A phenylalanine on a loop anchors the site studied here, with arginines, aspartates and a tryptophan-cysteine-proline-tyrosine stretch nearby. The target is a glutaredoxin domain-containing protein from the Microgenomates group, and the binder is an antibody Fv.

Target: MVTIYQGEWCPYCKHVRDWIAENLNDIPLVFISVPHDRSERIKLKEISGQVFVPTLIDEETKTIIPDDDDKIIEYLSKKFRDKSPESRDKEFKEGDSRSIT

Starting design: VH: EVQLQQSGAELVKPGASVKLSCKASGYTFDEWADHWVKQRPGRGLEWIGRINLKTGSTKYNLKFKSKATLTVDKPSSTAYMQLSSLTSEDSAVYYCARSPADSDDEHFYWGQGTTLTVSS VL: QAVVTQESALTTSPGETVTLTCRSSTGAVTSANGANWVQEKPRHLFTGLIGGTSNRFPGVPARFSGSLIGNKAALTITGAQTEDEAIYFCALLLNALVVFGGGTKLTVL

A model of the two together, with the target as the first chain:
């Protein structure tokens, strides 16, 4: 599961969200909105050791990308663009012996 | 009152590198970014990039990505910009400017500028 | 490659209201672009005026105000004074990059 700590007001977070909207389809991602006040970002600080956004956490790979929209985009591109919805649809069709999902 | 003090004027030869500094005084900069801006006469202002003073995370204008390197010495609250492979096109006044990180409604505090002259 | 455009020069008189504008080549300026206004006076004296479109910095005179007008960011000086003669730059966040306008030279006569 990939989680992105972010704020709607943050321009670097907007950069990540816009890239996702343009380049990824049907990929389940979790967005957690943080308070404006950095001292109130308790969970983000506990998980990542810092309070800035955007911050990506991938629990599968134990990856934390703090405060770097460009690196987050690069990570998402490598993790999900190699498994495009079209590529997943092809794999599903080839593996569907008699079930339709 | 927030004050940014930049390093003094530099006169350097083409092909050299230079390291400019920006130090804050009179205020604790928790969770701030340091931005660098180039000004040449008649050419306005060009944003070079910024660095998060706590994490060291950087972002650059692509025009300057191979020219400038931003670093921070957290204990001294000092930001640095190294300019490499200097040419006459790098002759300018360089400013640091600081704002809180990750927000669009924050204050910018400006340094006094550092004049760089690249001359044979 | 985004361009931010400002008037190159404006002239006003003491007591008059003047509005400087800041336009983006990529589309309408919105609050998400975080318009920032900075004043340059002689000897490289840069003073921040407005951030986040309309937020006046501490110590900035109340005659300075920031807004969105149509598709542009705007800096309005209500009751201009002779000491307001300066160059005014706007900066916009466009795709998380800071882009400066060319600056407006304001003359107060």
């Amino acid at each position: 599961m990939v989680t992105i700590y972010q704020g709607e007001w943050c321009p670097y977070c907007k950069h990540v969200r816009d890239w996702i909207a343009e380049n990824l389809n049907d990929i389940p991602l979790v967005f957690i909105s943080v308070p404006h006040d950095r001292s109130e970002r308790i969970k983000l600080k506990e998980i990542s050791g810092q309070v800035f956004v955007p911050t990506l956490i991938d629990e599968e790979t134990k990856t934390i990308i703090p405060d770097d929209d460009d690196k987050i985009i690069e990570y998402l591109s490598k993790k999900f663009r190699d498994k495009s919805p079209e590529s997943r649809d092809k794999e599903f069709k080839e593996g569907d012996s008699r079930s339709i999902t | 009152e927030v004050q940014l003090q930049q390093s003094g004027a530099e006169l350097v030869k083409p092909g050299a590198s230079v390291k400019l500094s920006c130090k804050a005084s009179g205020y604790t900069f928790d969770e701030w970014a340091d931005h660098w801006v180039k000004q040449r006469p008649g050419r306005g202002l060009e944003w070079i990039g910024r660095i998060n003073l706590k994490t060291g995370s950087t972002k650059y204008n692509l025009k300057f990505k191979s020219k400038a390197t931003l670093t921070v010495d957290k204990p001294s609250s000092t930001a640095y910009m190294q300019l490499s492979s200097l040419t006459s096109e790098d002759s300018a006044v360089y400013y640091c400017a600081r704002s809180p990180a990750d927000s669009d409604d924050e204050h910018f505090y400006w340094g006094q500028g550092t004049t760089l002259t690249v001359s044979s | 490659q985004a361009v931010v455009t400002q008037e190159s020069a404006l002239t006003t008189s003491p007591g008059e209201t003047v509005t400087l504008t800041c336009r983006s080549s990529t589309g309408a300026v919105t609050s998400a672009n975080g318009a920032n206004w900075v004043q340059e006076k002689p000897r490289h004296l840069f003073t921040g005026l407005i951030g986040g479109t309309s937020n006046r910095f501490p110590g900035v005179p109340a005659r300075f105000s920031g807004s969105l007008i149509g598709n542009k960011a705007a800096l309005t000086i209500t009751g201009a004074q002779t000491e307001d003669e300066a160059i005014y730059f706007c900066a916009l966040l466009l795709n998380a990059l800071v882009v400066f306008g060319g600056g407006t030279k304001l003359t107060v006569l």

All structures are predicted, and each outcome comes from comparing modelled interfaces rather than from measurement. Numbering is sequential along each chain. Binder residues are marked heavy or light, and the rest belong to the target.

At the start, that phenylalanine, F52, lies against heavy E31, K54, T55, A101 and D102. Heavy D102 also forms salt bridges with target R38 and R41, as heavy K59 does with target D69 and D70. The light chain meets target P11, Y12 and H15.

## Mutant 1

Heavy T55V/D104S strengthens predicted binding and becomes the baseline, the design on which further swaps are made. In CDR-H2, valine gives up threonine's hydrogen bond to target D67 and contact with F52, resting on Q50 instead. In CDR-H3, serine largely withdraws from target P11. New salt bridges join heavy R50 to target D67 and heavy E106 to target R38, while heavy D105 hydrogen-bonds to target H36. These indirect gains may explain the result, though neither swap is isolated.

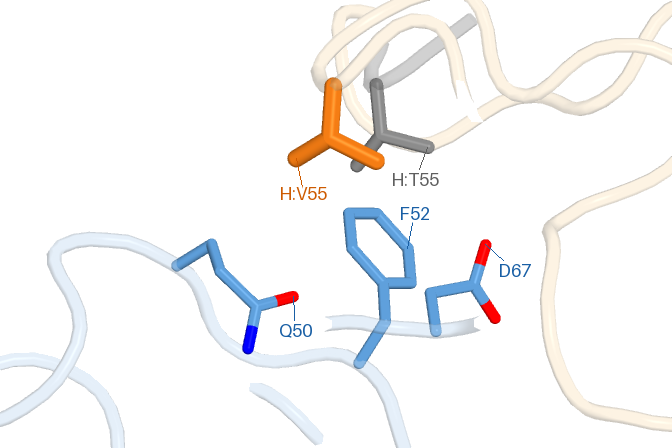
Heavy T55V is shown near target Q50, F52 and D67, with the old side chain gray, the new one orange and target residues blue. Here and below, any dashes link polar atoms that lie close in one sampled model; the description keeps to bonds found in a majority of the models.

## Mutant 2

With heavy K54N and light G34W, predicted binding is much stronger, and both swaps enter the baseline. Asparagine lies against target F52 as lysine did. The CDR-L1 glycine had no lasting contact, whereas tryptophan covers target W9, C10, P11 and K14 and hydrogen-bonds to the W9 backbone. A broad ring suits this largely nonpolar patch and is the likelier contributor, although it is not tested alone.

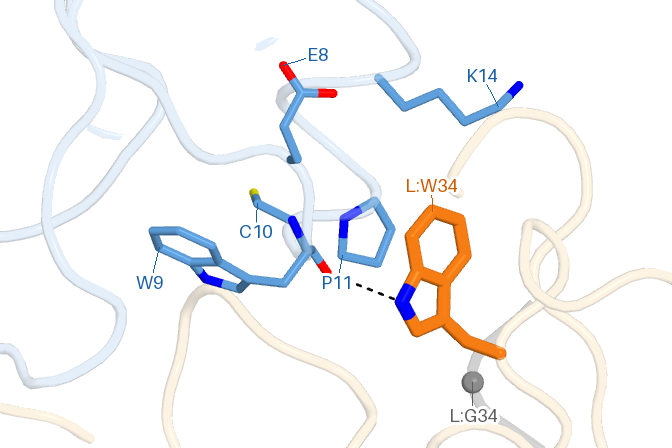
Light G34W is shown with target W9, C10, P11 and K14.

## Mutant 3

Heavy D30L/N52L/D102Y with light A96E greatly weakens predicted binding. Heavy position 30 loses a marginal contact with target F52, and heavy L52 cannot keep the hydrogen bond to target D67. The tyrosine rests on target Q50 and F52 without bridging R38 and R41. In a different pose, those arginines pair with light E96, which leaves target H15. Relocating the negative charge may have reoriented the antibody.

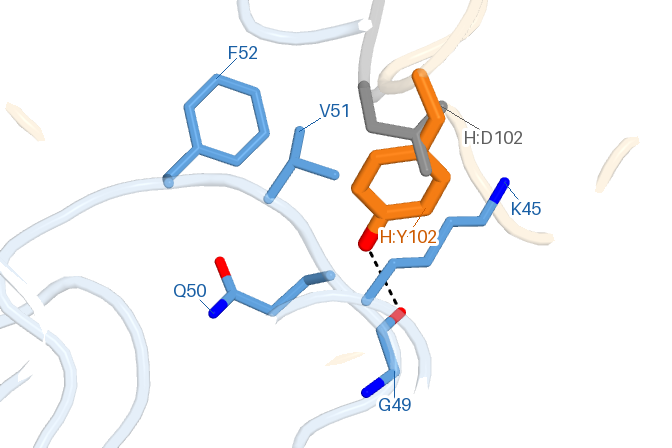
Heavy D102Y is shown near target Q50, V51 and F52, with the old binder laid onto the new pose.

## Mutant 4

Predicted binding is weaker for light A32L/L94V. Leucine extends alanine's contact with target K14 to W9 and P11, while light position 94 stays off the target. Light W34 trades target C10 and K14 for Y12, and heavy N52 loses target F52. The swaps may disturb neighbouring packing, but their shares cannot be separated.

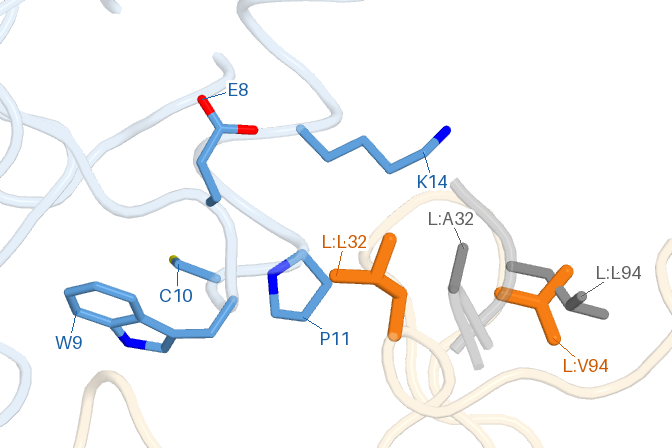
Light A32L/L94V is shown with target W9, P11 and K14.

## Mutant 5

Heavy T28N/N54D/S57T with light A96T leaves predicted binding about the same, so the baseline stands. Heavy position 28 remains outside the interface, heavy D54 keeps target F52, and light T96 keeps target Y12 and H15. Heavy T57 preserves serine's hydrogen bonds to target D67 and adds packing there. Retaining these contacts probably explains the tolerance.

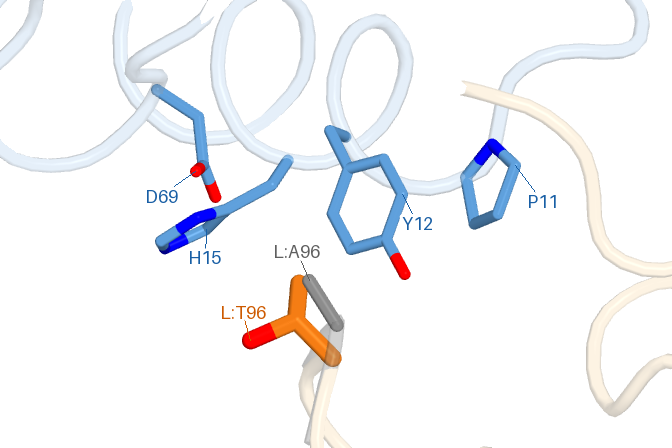
Light A96T is shown with target P11, Y12, H15 and D69.

## Mutant 6

Heavy S57T/S103T makes little difference to predicted binding and is not adopted. Each swap keeps a hydroxyl and adds a methyl group. Heavy T57 again both bonds to and lies against target D67, while heavy T103, like the serine, only grazes target W9, P11, H36 and R38.

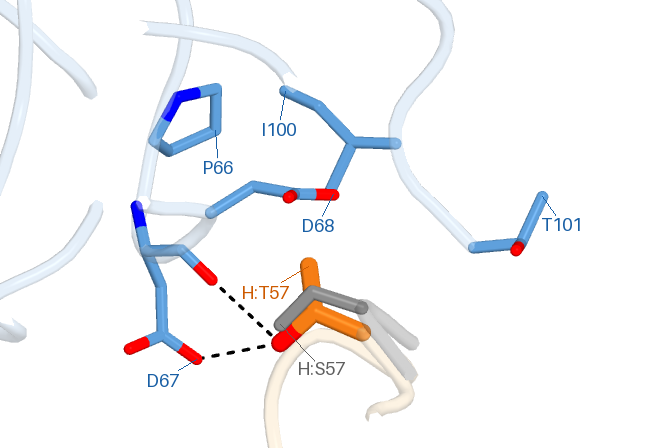
Heavy S57T is shown with target P66, D67 and D68.

## Mutant 7

Combining heavy A101I with light N95H gives much weaker predicted binding. Isoleucine keeps alanine's contact with target F52, and histidine loses a faint one with H15. Elsewhere, heavy D102 stops packing against target V53 and heavy E106 loses its bridge to target R38. A branched side chain may crowd CDR-H3 out of position.

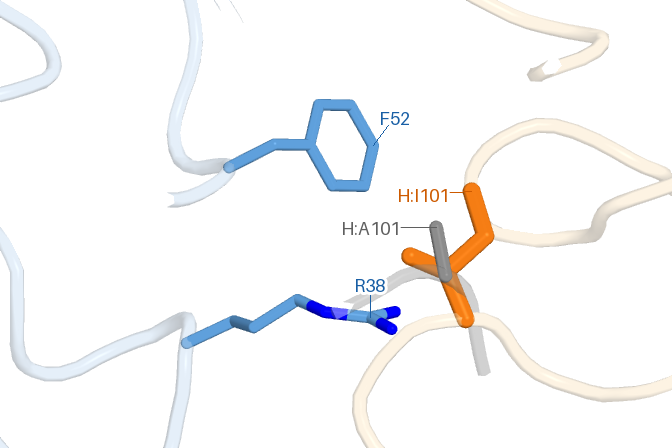
Heavy A101I is shown with target R38 and F52.

## Mutant 8

Heavy E31D/D105Y sharply weakens predicted binding. The shorter CDR-H1 acid still touches target F52 but no longer reaches R38. Tyrosine forfeits aspartate's hydrogen bond to target H36 and merely brushes W9, P11 and Y12. Heavy E106 also loses its salt bridge, suggesting a loosened polar network around target H36 and R38.

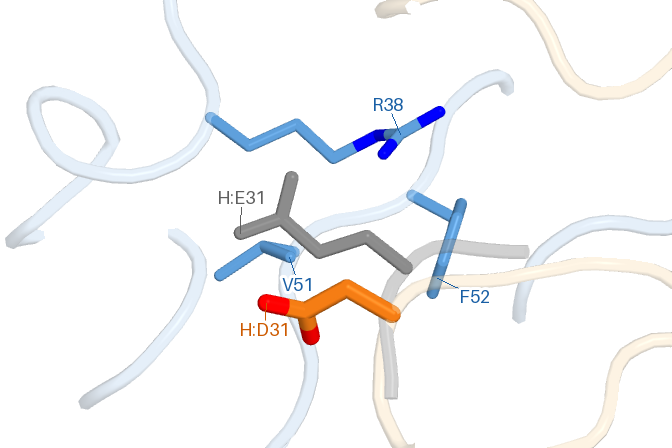
Heavy E31D is shown with target R38, V51 and F52.

## Mutant 9

With heavy D102E/S103L, predicted binding weakens. Glutamate retains the salt bridges to target R38 and R41 and the hydrogen bond to the V53 backbone, but not the packing against F52 and V53. Leucine keeps only target W9 among serine's glancing contacts. Since charge is conserved, the larger side chains probably fit less closely.

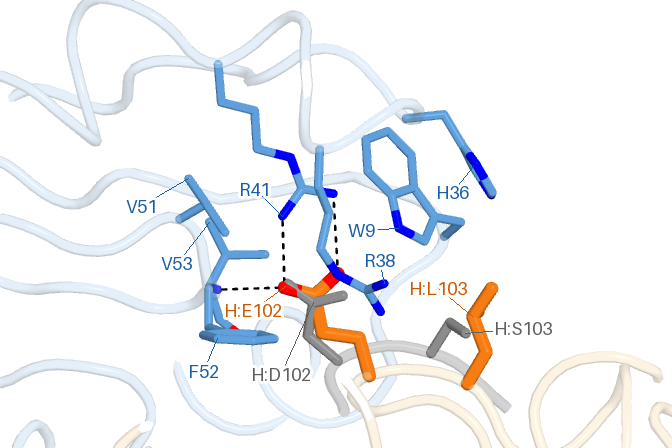
Heavy D102E/S103L is shown with target W9, R38, R41, F52 and V53.

## Mutant 10

Heavy D102Y with light L93Q is predicted to bind far more weakly. Tyrosine holds none of aspartate's contacts with target R38, R41, F52 and V53, and the pose shifts. Glutamine still meets target P11, as leucine did. The likelier cause is therefore a bulky, neutral ring in a space suited to a small residue.

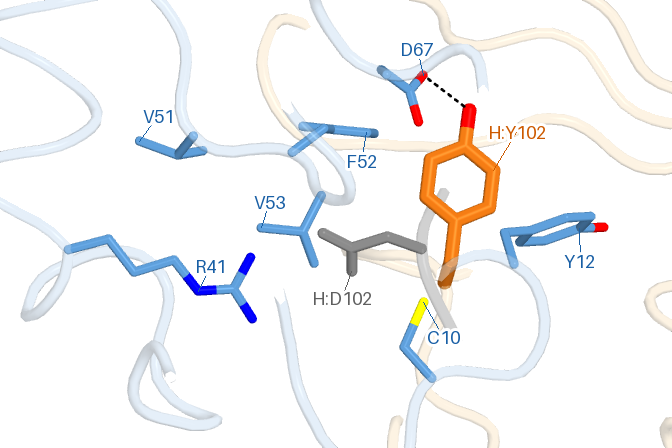
Heavy D102Y is shown with target R41, F52 and V53.

## Mutant 11

Heavy S104P/E106V yields weaker predicted binding. Proline sits more fully against target P11 than serine did, but valine abandons glutamate's contact with H36 and salt bridge to R38. The added packing apparently cannot repay that loss, and proline may also constrain the loop.

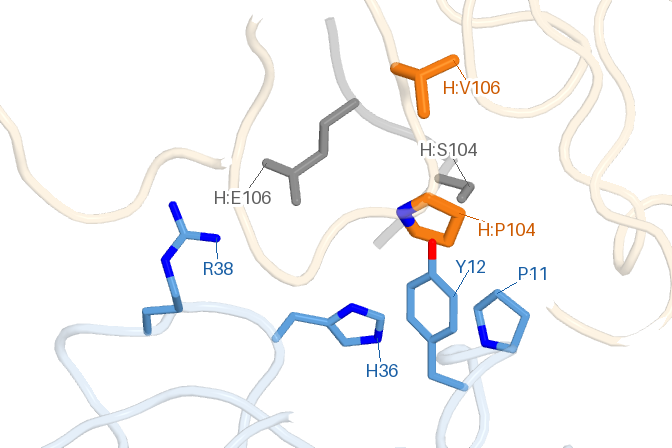
Heavy S104P/E106V is shown with target P11, H36 and R38.

## Mutant 12

For heavy S57P/D102L/S103E with light L93F, predicted binding is much weaker. Proline lacks serine's hydroxyl and exchanges hydrogen bonds to target D67 for contact with D68. Leucine loses the bridges to target R38 and R41. In a shifted pose, heavy E103 takes over target R41, and light F93 adds target Y12 to P11. These gains seem insufficient to replace the original polar contacts.

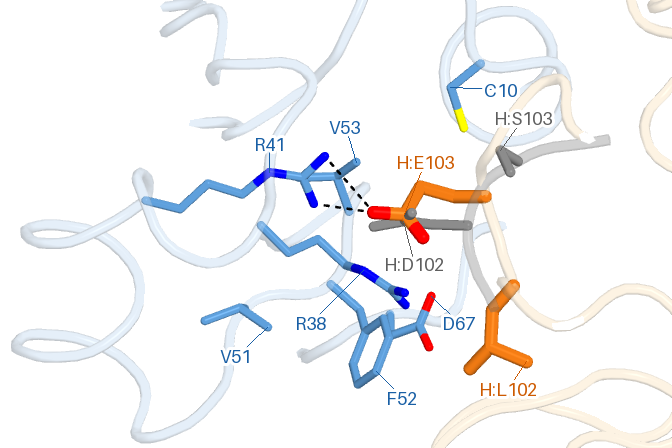
Heavy D102L/S103E is shown with target C10, R38, R41 and V53.

## Mutant 13

Heavy N52Y/S57K/A101W with light A96G leaves predicted binding far weaker. No reliable pose emerges, so the new contacts are unknown. Large side chains replace small ones beside target F52 and D67, making crowding plausible, and glycine removes the methyl group that met target Y12 and H15.

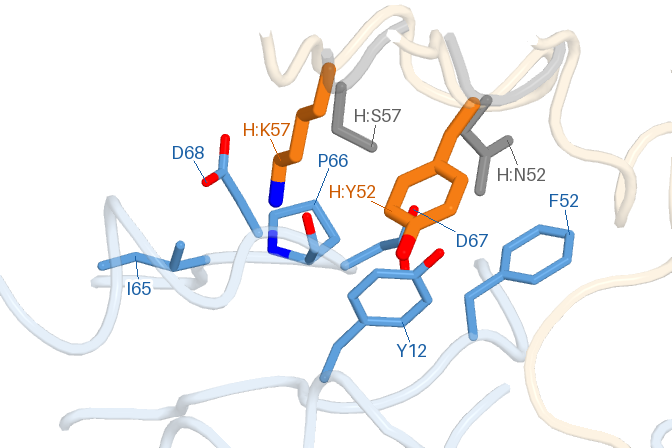
Heavy N52Y/S57K is laid onto the earlier design's pose near target Y12, F52 and D67.

## Mutant 14

Heavy S57T/S103T with light A32L/L93V gives stronger predicted binding, and all four swaps join the baseline. Heavy T57 adds packing to its bonds with target D67. Heavy T103 turns marginal contacts into packing against target W9 and H36 and a hydrogen bond to R38. Light L32 reaches beyond target K14 to W9 and C10, and light V93 adds target Y12 to P11.

The threonines are neutral in mutant 6, and light A32L accompanies a loss in mutant 4. The smaller light V93 may let these residues settle together, but it is never tested alone.

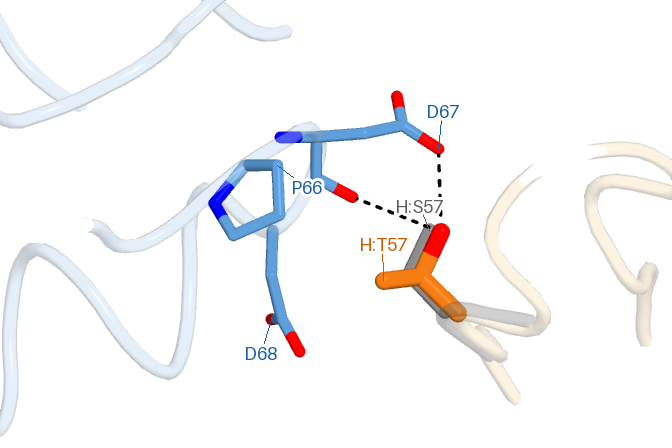
Heavy S57T is shown beside target P66, D67 and D68.

## Mutant 15

Heavy R50N/V55T/K59N with light V98S weakens predicted binding severely, and the model finds no dependable pose. The asparagines remove the positive charges paired with target D67, D69 and D70, a likely cause. Threonine also replaces the valine against target Q50 and F52, while serine replaces one that only skimmed Y12.

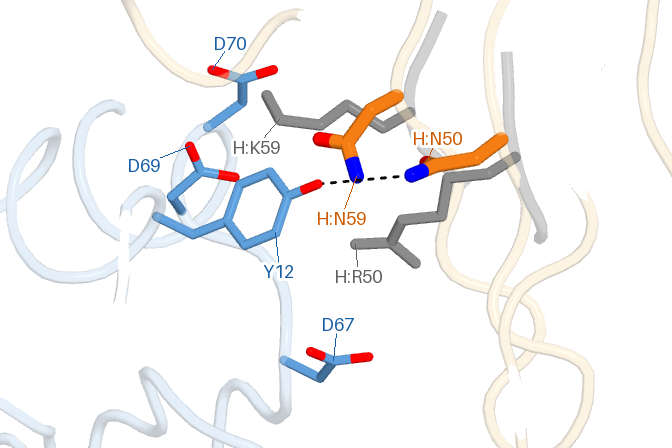
Heavy R50N/K59N is shown with target Y12, D67, D69 and D70.

## Mutant 16

With heavy E31D/D102G and light V93I/A96T, predicted binding is essentially unchanged, and the baseline stays. Heavy D31 moves from target R38 and F52 to V51 and a salt bridge with K45. Glycine loses aspartate's salt bridges but hydrogen-bonds to target R41 through its backbone. Both light swaps preserve their contacts. The acid at heavy 102 thus appears dispensable in this combination, perhaps because glycine adds no bulk and the new bonds compensate.

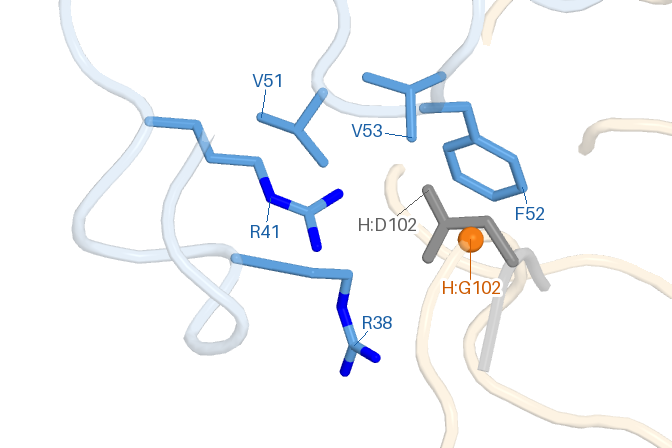
Heavy D102G is shown with target R38, R41, F52 and V53.

## Mutant 17

Heavy D30E/D105Y results in weaker predicted binding. Before and after, these positions only graze target F52 and H36 respectively, so their own contacts explain little. Heavy T103, however, loses its hold on target W9, H36 and R38. As in mutant 8, the tyrosine may unsettle its CDR-H3 neighbours.

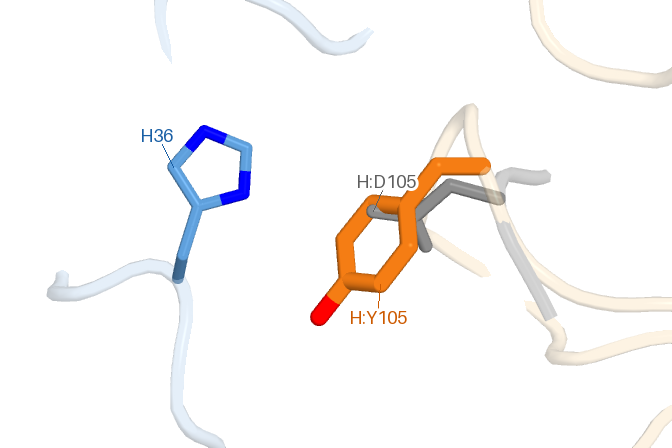
Heavy D105Y is shown with target H36.

## Mutant 18

Heavy R50W/V55D makes predicted binding much weaker, with no trustworthy pose. Tryptophan cannot replace arginine's salt bridge to target D67, and aspartate puts a charge where valine lay against Q50 and F52. Both make CDR-H2 more negative beside an acidic patch, which probably disfavors the approach.

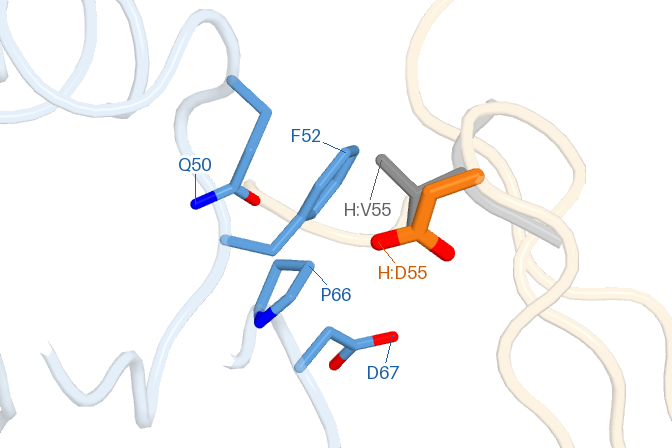
Heavy V55D is laid onto the earlier design's pose near target Q50, F52 and D67.

## Final design

Mutant 14 is the best design overall, with a confidently modelled interface and much stronger predicted binding than the start. It carries heavy K54N/T55V/S57T/S103T/D104S and light A32L/G34W/L93V.

Final sequence: VH: EVQLQQSGAELVKPGASVKLSCKASGYTFDEWADHWVKQRPGRGLEWIGRINLNVGTTKYNLKFKSKATLTVDKPSSTAYMQLSSLTSEDSAVYYCARSPADTSDEHFYWGQGTTLTVSS VL: QAVVTQESALTTSPGETVTLTCRSSTGAVTSLNWANWVQEKPRHLFTGLIGGTSNRFPGVPARFSGSLIGNKAALTITGAQTEDEAIYFCALVLNALVVFGGGTKLTVL

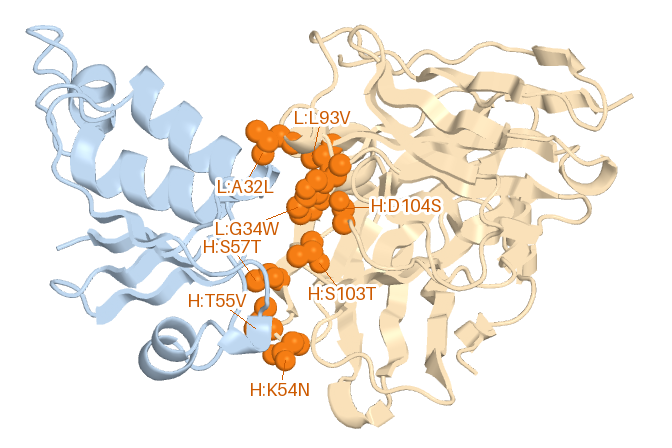
The whole final complex is shown with the target pale blue, the binder pale orange and side chains that differ from the start as orange spheres.

## What the target wants

The predictions favor matching each charged patch. Target D67, D69 and D70 suit positive side chains at heavy 50 and 59, supported by small hydrogen-bonding residues at heavy 52 and 57. Target R38 and R41 suit aspartate at heavy 102 and glutamate at heavy 106, although glycine at heavy 102 is tolerated in one combination.

Around target F52, the models favor compact residues such as heavy N54, V55 and A101. The stretch from target W9 to Y12 accepts more bulk: tryptophan at light 34 accompanies the largest gain, and light L32 and V93 with heavy T57 and T103 improve on it as a set.

The predictions disfavor stripping positive charge from CDR-H2, removing the acid at heavy 106, and enlarging heavy 101, 102 or 105. Because every mutant combines swaps, these preferences remain inferences, best supported where a pattern recurs, as with larger side chains at heavy 102.